User: An exposed aspartate sits on a strand of acylphosphatase from Campylobacterota, facing an antibody Fv. What surrounds it?

Target: MEWYRFIIFGKVQGVFYRKFVSQAMMKKHYKGYIQNLDDGTVEVVAEVFDDDFNTFMAILNEGSPSSLVEDIQYEIIDDAEFTTDGFEIRY

Starting Fv: VH: QVQLVQSGAEVKKPGASVKVSCKASGYTFDNTYLNWVRQAPGQGLEWMGDITLGKGQTQYDKKFQGRVTMTRDTSISTAYMELSRLRSDDTAVYYCAREYRDGRDRESKEVWGQGTTVTVSS VL: DIQMTQSPSFLSASVGDRVTITCRASQGGQRQLAWYQQKPEKAPKRLIYAASRLESGVPSRFSGSGSGTEFTLTISSLQPEDFATYYCQQRLFRPKTFGQGTKLEIK

Folding the sequences together gives this model.
């Protein structure tokens, strides 16, 4: 498994994206956090196992009923700066 | 104004290796992907893999896993794709392609290299 | 792997015609779909991304629609320069697979 940082582009702020994505991630017992960025994108930092990667991408792409995801960029990072045991929304 | 310029055509024998270069101009490297795509004569497009230009992280189609290596040299803004143990069915045009976003307008742009013909024959 | 199936494989049409090309994904949930135009001996050119967003500089006669498993590329009034092969590509899941192509010939 690796720690990933995802940047989500599109109509993803002000459309309940973080709420729906965090709920889906919690149902799968994934760990990480989701946060709006000042440039209008959404950041997701998460622990991702190889077998789960496409499931992660499916959740991020589905988003909320009102969202439209245009692109998802990602990179593997060193260990994330968080201590939660679950998936949290950061403001 | 972004351009990708690829190395020239190659003729190789089965079992050899080829290394195709893709030099970027008119932009600074950022944390985006460069994709490698090939096209056999008379055939469709085939995605081979990608590389992040900032960190050099790679993902390959499993069809090429073990034979392909993608690298980059940030000091000369150049990416490379090396394919080893060449077979006649590796004869194709090899393309590099880069997607990037320009400014804060959220528009995505994609630029392709001109292609590099690799011919594998005995 | 996601298979992308284009229909038709070959299409002949006249200048001024409305042309529709379809692309079907083997799994639902695809929204990261691109359309490409490729002219003989040239690199592909992206026309559409995110299923419906027009690339900068692409004529407005091109449009894309669809979500889930079925997507369309439409040319509202065919021009002589639109003779080319067209490919769809899904860009969400790895590997980022292309459709097999649709060759459009202008009468």
């Amino acid at each position: 498994m690796e720690w990933y940082r995802f940047i989500i582009f599109g109509k993803v702020q002000g459309v309940f994206y973080r709420k729906f994505v965090s709920q889906a991630m919690m149902k799968k017992h994934y760990k990480g956090y989701i946060q709006n960025l000042d440039d209008g994108t959404v950041e997701v930092v998460a622990e991702v196992f190889d077998d789960d990667f496409n499931t992660f991408m499916a959740i991020l792409n589905e988003g909320s009923p009102s969202s439209l995801v245009e692109d998802i960029q990602y990179e593997i990072i060193d260990d994330a700066e968080f201590t939660t045991d679950g998936f949290e929304i950061r403001y | 104004q972004v351009q990708l310029v690829q190395s020239g055509a190659e003729v190789k024998k089965p079992g050899a290796s080829v290394k195709v270069s893709c030099k970027a101009s008119g932009y600074t490297f950022d944390n985006t992907y460069l994709n490698w795509v090939r096209q056999a004569p008379g055939q469709g497009l085939e995605w081979m893999g990608d590389i992040t230009l900032g960190k050099g992280q790679t993902q390959y189609d499993k069809k090429f896993q073990g034979r392909v290596t993608m690298t980059r040299d940030t000091s000369i803004s150049t990416a490379y794709m090396e394919l080893s143990r060449l077979r006649s069915d590796d004869t194709a045009v090899y393309y590099c392609a880069r997607e990037y976003r320009d400014g804060r307008d959220r528009e995505s742009k994609e630029v392709w290299g001109q292609g590099t013909t690799v011919t594998v024959s005995s | 792997d996601i298979q992308m199936t284009q229909s038709p494989s070959f299409l002949s049409a006249s200048v001024g015609d409305r042309v529709t090309i379809t692309c079907r994904a083997s799994q639902g949930g695809q929204r990261q779909l691109a359309w490409y135009q490729q002219k003989p001996e040239k690199a592909p050119k992206r026309l559409i991304y995110a299923a419906s967003r027009l690339e900068s500089g692409v004529p407005s006669r091109f449009s894309g629609s669809g979500s889930g498993t079925e997507f369309t590329l439409t040319i509202s009034s065919l021009q002589p320069e639109d003779f080319a092969t067209y490919y769809c590509q899904q860009r969400l899941f790895r590997p980022k697979t292309f459709g097999q192509g649709t060759k459009l010939e202008i009468k």

Reply: That is target D71, which forms a salt bridge with heavy-chain R101. Light-chain L92 and F93 rest on a neighboring target helix bearing N54, M57, A58 and N61. Numbering is sequential along each chain. All structures and effects here come from computation, not experiment.

User: What does light-chain L92D do in the first round?

Reply: It is predicted to be severely damaging. This CDR-L3 leucine lies against target M57 and N61, and with aspartate no reliable pose emerges. Burying a charge beside methionine is probably costly.

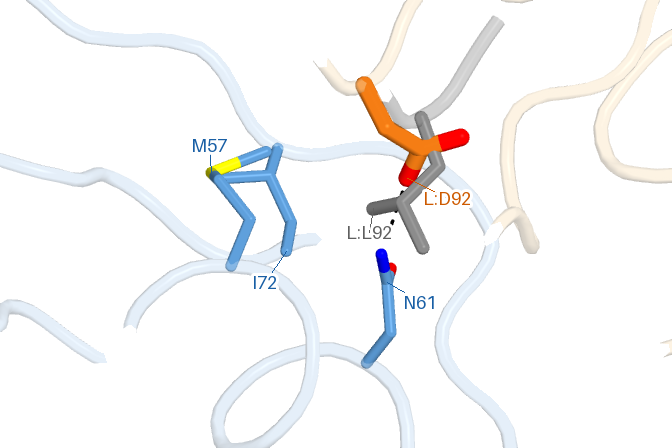
Light-chain L92D, with the old side chain gray, the new one orange, and target M57, N61 and I72 blue. Each close-up shows one of several predicted models, with close polar atoms joined by dashes; some don't hold up in repeat predictions, and the text doesn't count them.

User: And heavy-chain E99R?

Reply: The predicted effect is strongly negative. This CDR-H3 glutamate sits near the like charge of target D71, so arginine looks complementary, yet the variant cannot be placed with confidence.

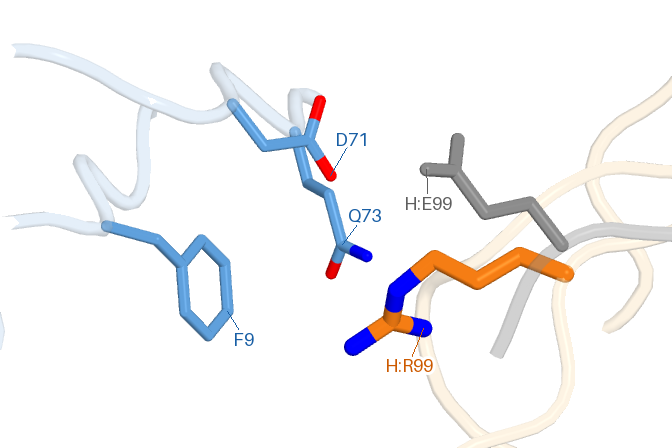
Heavy-chain E99R overlaid on the earlier pose, near target F9, D71 and Q73.

User: How about heavy-chain R101Y?

Reply: That swap is computed to be highly unfavorable. Arginine lies against target F9 while pairing with D71, whereas tyrosine yields no dependable pose. Losing the charge pair is a plausible cause.

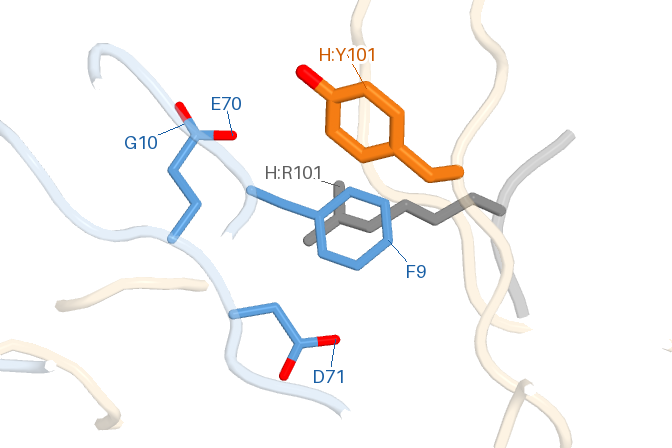
Heavy-chain R101Y beside target F9, G10, E70 and D71.

User: What about heavy-chain E99L?

Reply: It too is predicted to be very damaging. Leucine removes the like charge near target D71, but the pose becomes uncertain. Glutamate may help shape the loop, though its contacts do not explain why both replacements suffer.

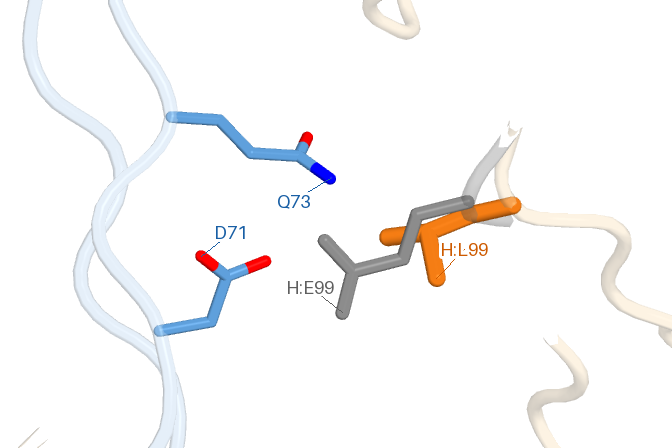
Heavy-chain E99L overlaid on the earlier pose, near target D71 and Q73.

User: Suppose heavy-chain G103L comes with light-chain G29I and Q30G?

Reply: The trio is computed to be favorable and becomes the parent sequence. In CDR-L1, position 29 loses its backbone hydrogen bond to target N61, which both new light-chain residues only graze. Heavy-chain 103 has no lasting contact before or after, so the gain is unexplained.

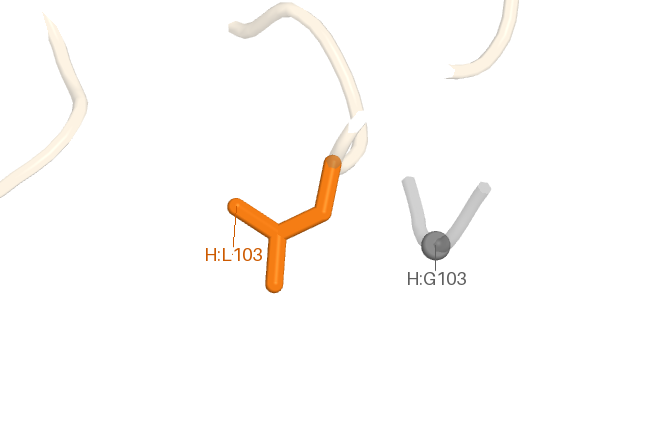
Heavy-chain G103L, with the old binder overlaid on the new pose.

User: On that parent, what does light-chain F93V do?

Reply: Its predicted effect is sharply negative. Phenylalanine spans target N54, M57 and A58, while valine just brushes N54 and seems too short to cover the helix.

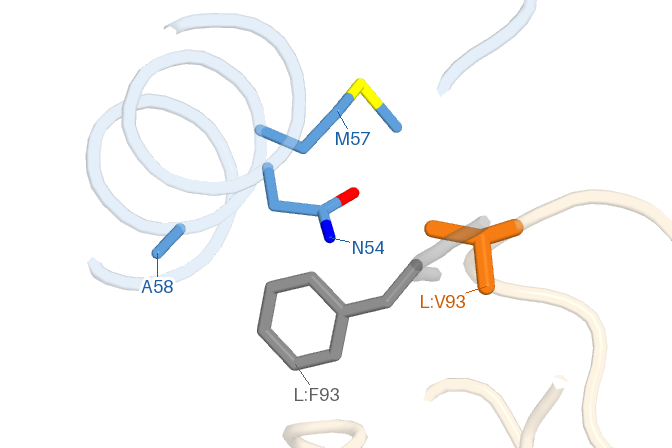
Light-chain F93V beside target N54, M57 and A58.

User: And light-chain Q32Y?

Reply: This is computed to be very unfavorable. Glutamine hydrogen-bonds to the backbone of target E70. Tyrosine bonds to that of D71 instead and presses against N61, V69, D71 and I72, while heavy-chain K55 gains a salt bridge to target E75. The added contacts do not account for the decline.

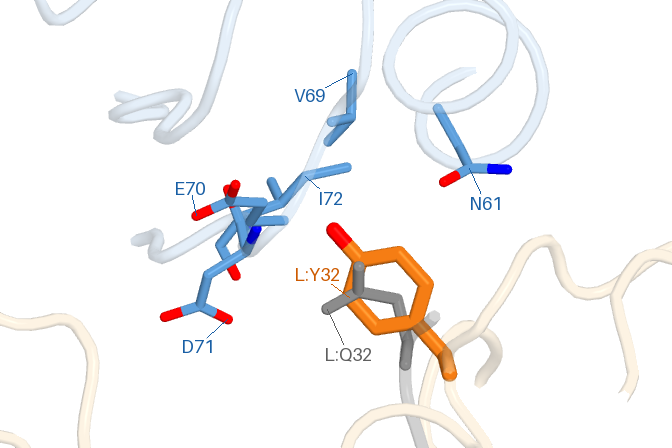
Light-chain Q32Y among target N61, V69, E70, D71 and I72.

User: What comes of heavy-chain D102E?

Reply: It is predicted to be advantageous and joins the parent sequence. Aspartate has no stable contact, but glutamate's backbone hydrogen-bonds to target Q73. Heavy-chain R104 also gains packing against target I7 and L37 and a salt bridge to D38, suggesting that CDR-H3 settles differently.

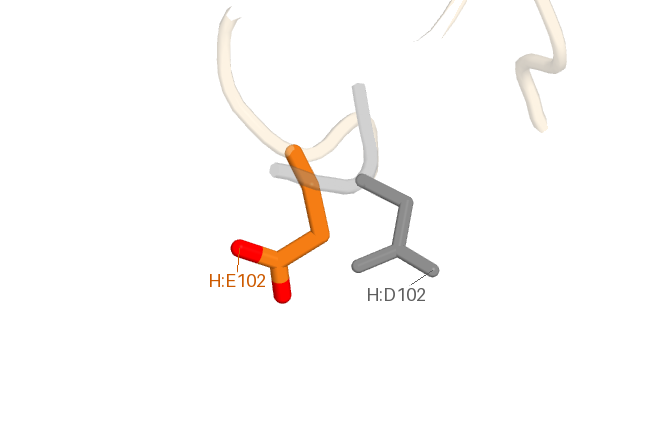
Heavy-chain D102E, with the old binder overlaid on the new pose.

User: How does a round with heavy-chain Y33T and light-chain A50V and R94L fare?

Reply: It is predicted to be tolerated, without gain, so the parent sequence stays. Threonine gives up tyrosine's hydrogen bond to target Y4 and packing against Y74, and heavy-chain Q59 loses its bond to target D50. Light-chain 50 still meets target D71, and light-chain 94 keeps target F53 and N54.

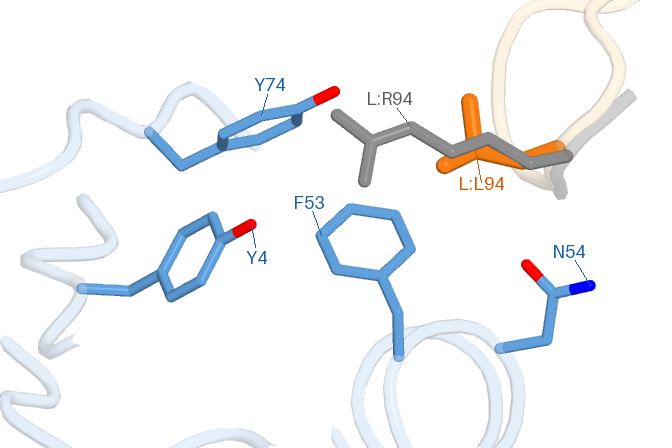
Light-chain R94L beside target Y4, F53, N54 and Y74.

User: And light-chain R94M alone?

Reply: The predicted effect is neutral, and the swap is not kept. Methionine, like arginine, leans on target F53, and the hydrogen bond to N54 uses the binder's backbone, so charge appears dispensable here.

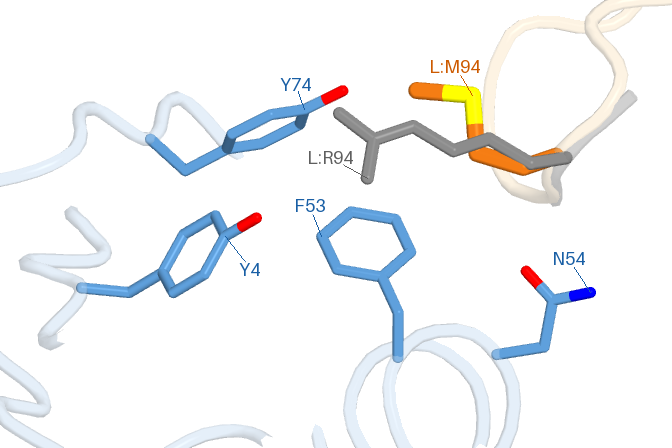
Light-chain R94M beside target Y4, F53, N54 and Y74.

User: What about heavy-chain N31R and D105S with light-chain K96S?

Reply: Together they are computed to be neutral, leaving the parent unchanged. Heavy-chain R31 gains a backbone-to-backbone hydrogen bond with target I76, heavy-chain 105 still skims target F9 and Q73, and light-chain 96 loses a faint touch on target Y74. These side chains look peripheral.

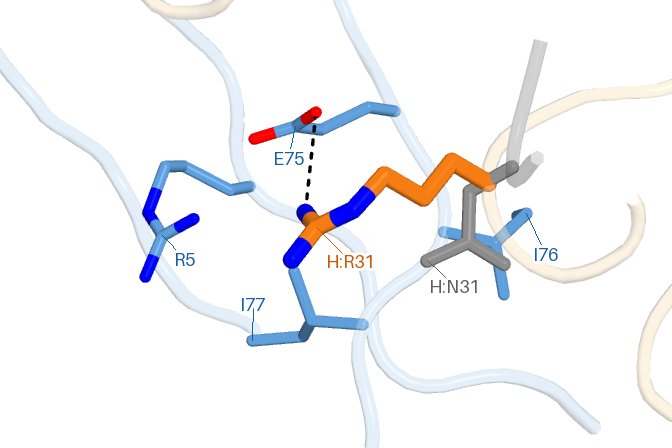
Heavy-chain N31R near target R5, E75, I76 and I77.

User: And heavy-chain E102D and L103R with light-chain R94K?

Reply: This set is predicted to be tolerated but is not carried forward. Lysine preserves arginine's contacts, while heavy-chain 102 releases target Q73 and heavy-chain 103 releases target I7, which leucine reaches in the parent. The pose shifts, and new bonds from heavy-chain N31 and T52 to target I76 and E2 may compensate.

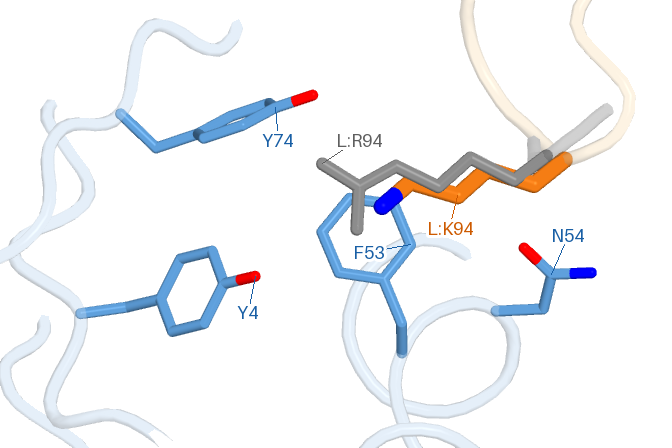
Light-chain R94K beside target Y4, F53, N54 and Y74.

User: What happens with heavy-chain L103F plus light-chain R31Y and L92Y?

Reply: The predicted effect is strongly negative. Heavy-chain 103 loses target I7, light-chain 31 leaves target E70, and light-chain 92 keeps target N61 but loses M57. The pose also moves, and no single swap can be blamed.

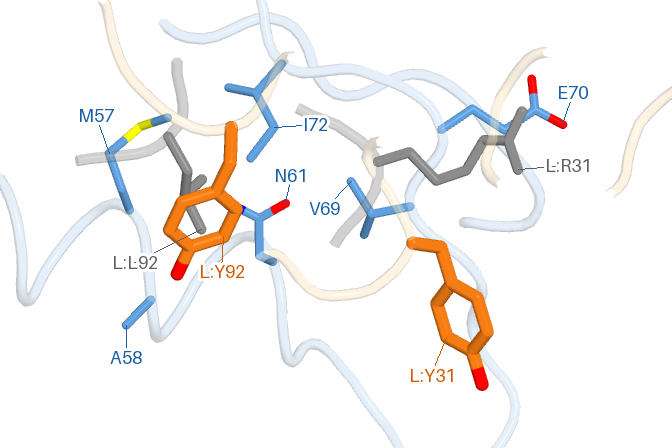
Light-chain L92Y and R31Y near target M57, N61, V69 and E70.

User: How about heavy-chain Q57K?

Reply: It is computed to be favorable and enters the parent sequence. This CDR-H2 position still lies against target E2 and I76, but its hydrogen bond to D50 becomes a salt bridge. A positive charge likely suits this acidic patch.

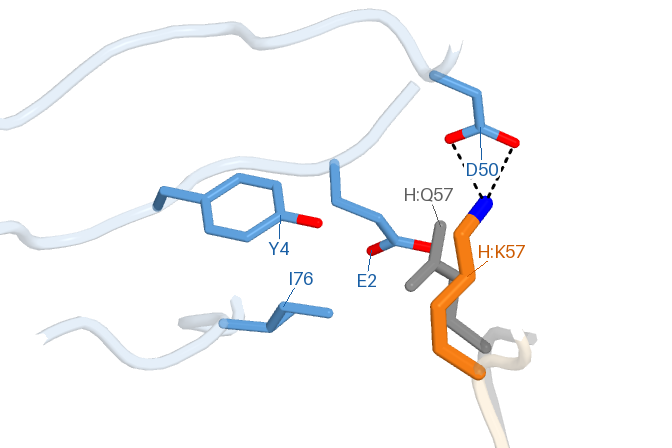
Heavy-chain Q57K among target E2, Y4, D50 and I76.

User: And heavy-chain K57H?

Reply: Histidine is predicted to be tolerated, with no advantage, so lysine stays. It keeps the packing and hydrogen-bonds to target D50, so the salt bridge may not be the whole reason for lysine's edge over glutamine.

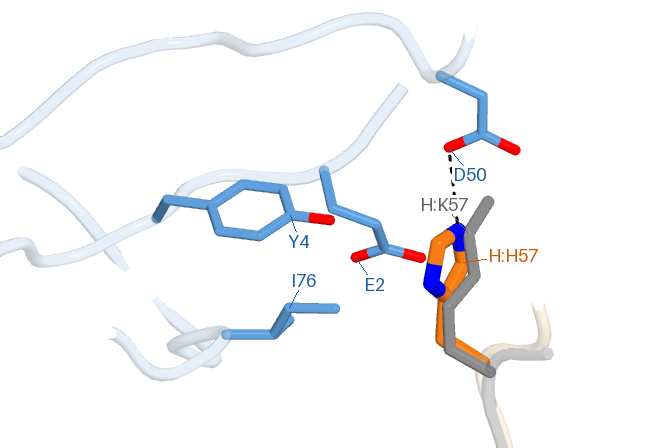
Heavy-chain K57H among target E2, Y4, D50 and I76.

User: What does light-chain F93Q do?

Reply: Its predicted effect is neutral, and phenylalanine remains. Glutamine loses target A58 but stays against N54 and hydrogen-bonds to its backbone. That reach and bond may supply what valine cannot.

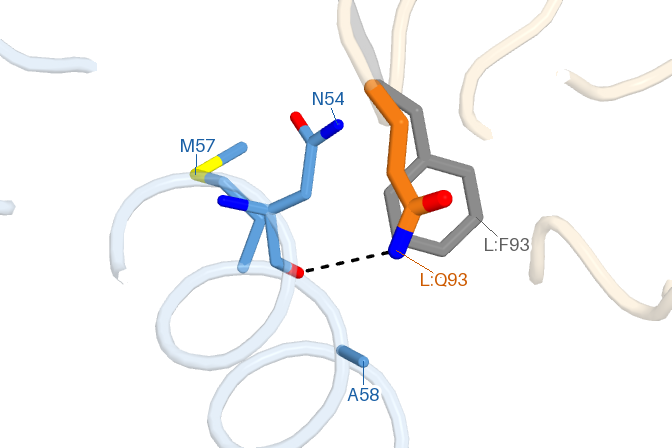
Light-chain F93Q beside target N54, M57 and A58.

User: And heavy-chain L103N?

Reply: That is computed to be unfavorable. Leucine now rests on target R5 and I7, while asparagine holds no steady contact. Heavy-chain R104 also loses target L37, and target E70 trades heavy-chain R106 for light-chain R53. Reduced nonpolar packing may loosen the loop.

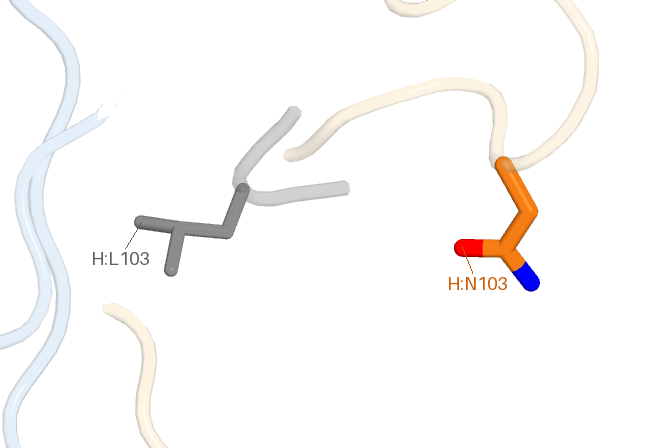
Heavy-chain L103N, with the old binder overlaid on the new pose.

User: What about a round with heavy-chain R101N and L103Y and light-chain I29T?

Reply: The combination is predicted to be damaging. Asparagine keeps target Q73 but forfeits the D71 salt bridge, tyrosine loses target R5 and I7, and threonine drops a slight contact with target N61. Heavy-chain R104 also parts from target I7, L37 and D39. The swaps' shares cannot be separated.

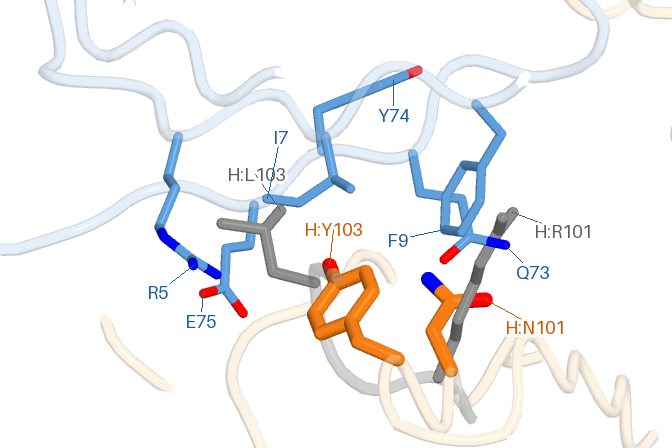
Heavy-chain L103Y and R101N near target R5, I7, F9 and Q73, with the old binder overlaid on the new pose.

User: Which design ranks highest overall?

Reply: The one with heavy-chain Q57K, D102E and G103L and light-chain G29I and Q30G. It is computed to be far more favorable than the start, with a confidently modelled interface.

Its sequence: VH: QVQLVQSGAEVKKPGASVKVSCKASGYTFDNTYLNWVRQAPGQGLEWMGDITLGKGKTQYDKKFQGRVTMTRDTSISTAYMELSRLRSDDTAVYYCAREYRELRDRESKEVWGQGTTVTVSS VL: DIQMTQSPSFLSASVGDRVTITCRASQGIGRQLAWYQQKPEKAPKRLIYAASRLESGVPSRFSGSGSGTEFTLTISSLQPEDFATYYCQQRLFRPKTFGQGTKLEIK

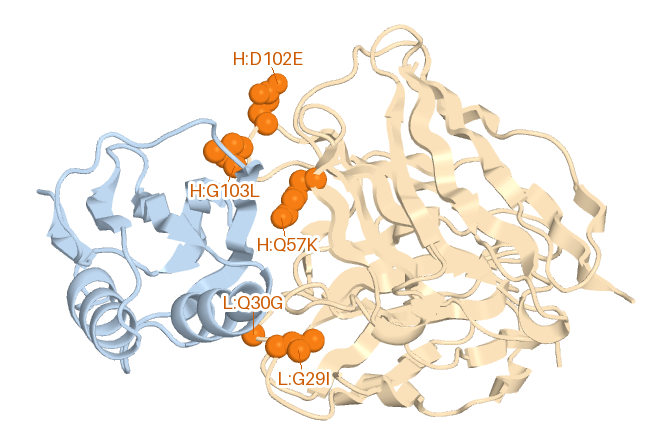
The whole complex, with the target pale blue, the binder pale orange, and side chains that differ from the start as orange spheres.

User: So what does this target want from a binder?

Reply: The predictions favor positive side chains facing its acids: heavy-chain R101 at target D71, supported by heavy-chain R104 and R106 at target D39 and E70. Heavy-chain 57 suits lysine or histidine near target D50. In CDR-H3, single swaps favor glutamate over aspartate at 102 and leucine over asparagine at 103, although one combination replaces both without loss.

On the target helix, they favor leucine at light-chain 92 and a side chain with reach, phenylalanine or glutamine, at light-chain 93. Light-chain 94 accepts several side chains able to lie against target F53.

They argue against aspartate at light-chain 92, valine at light-chain 93, and tyrosine at light-chain 32 or heavy-chain 101. They also favor keeping heavy-chain E99, despite its nearness to target D71.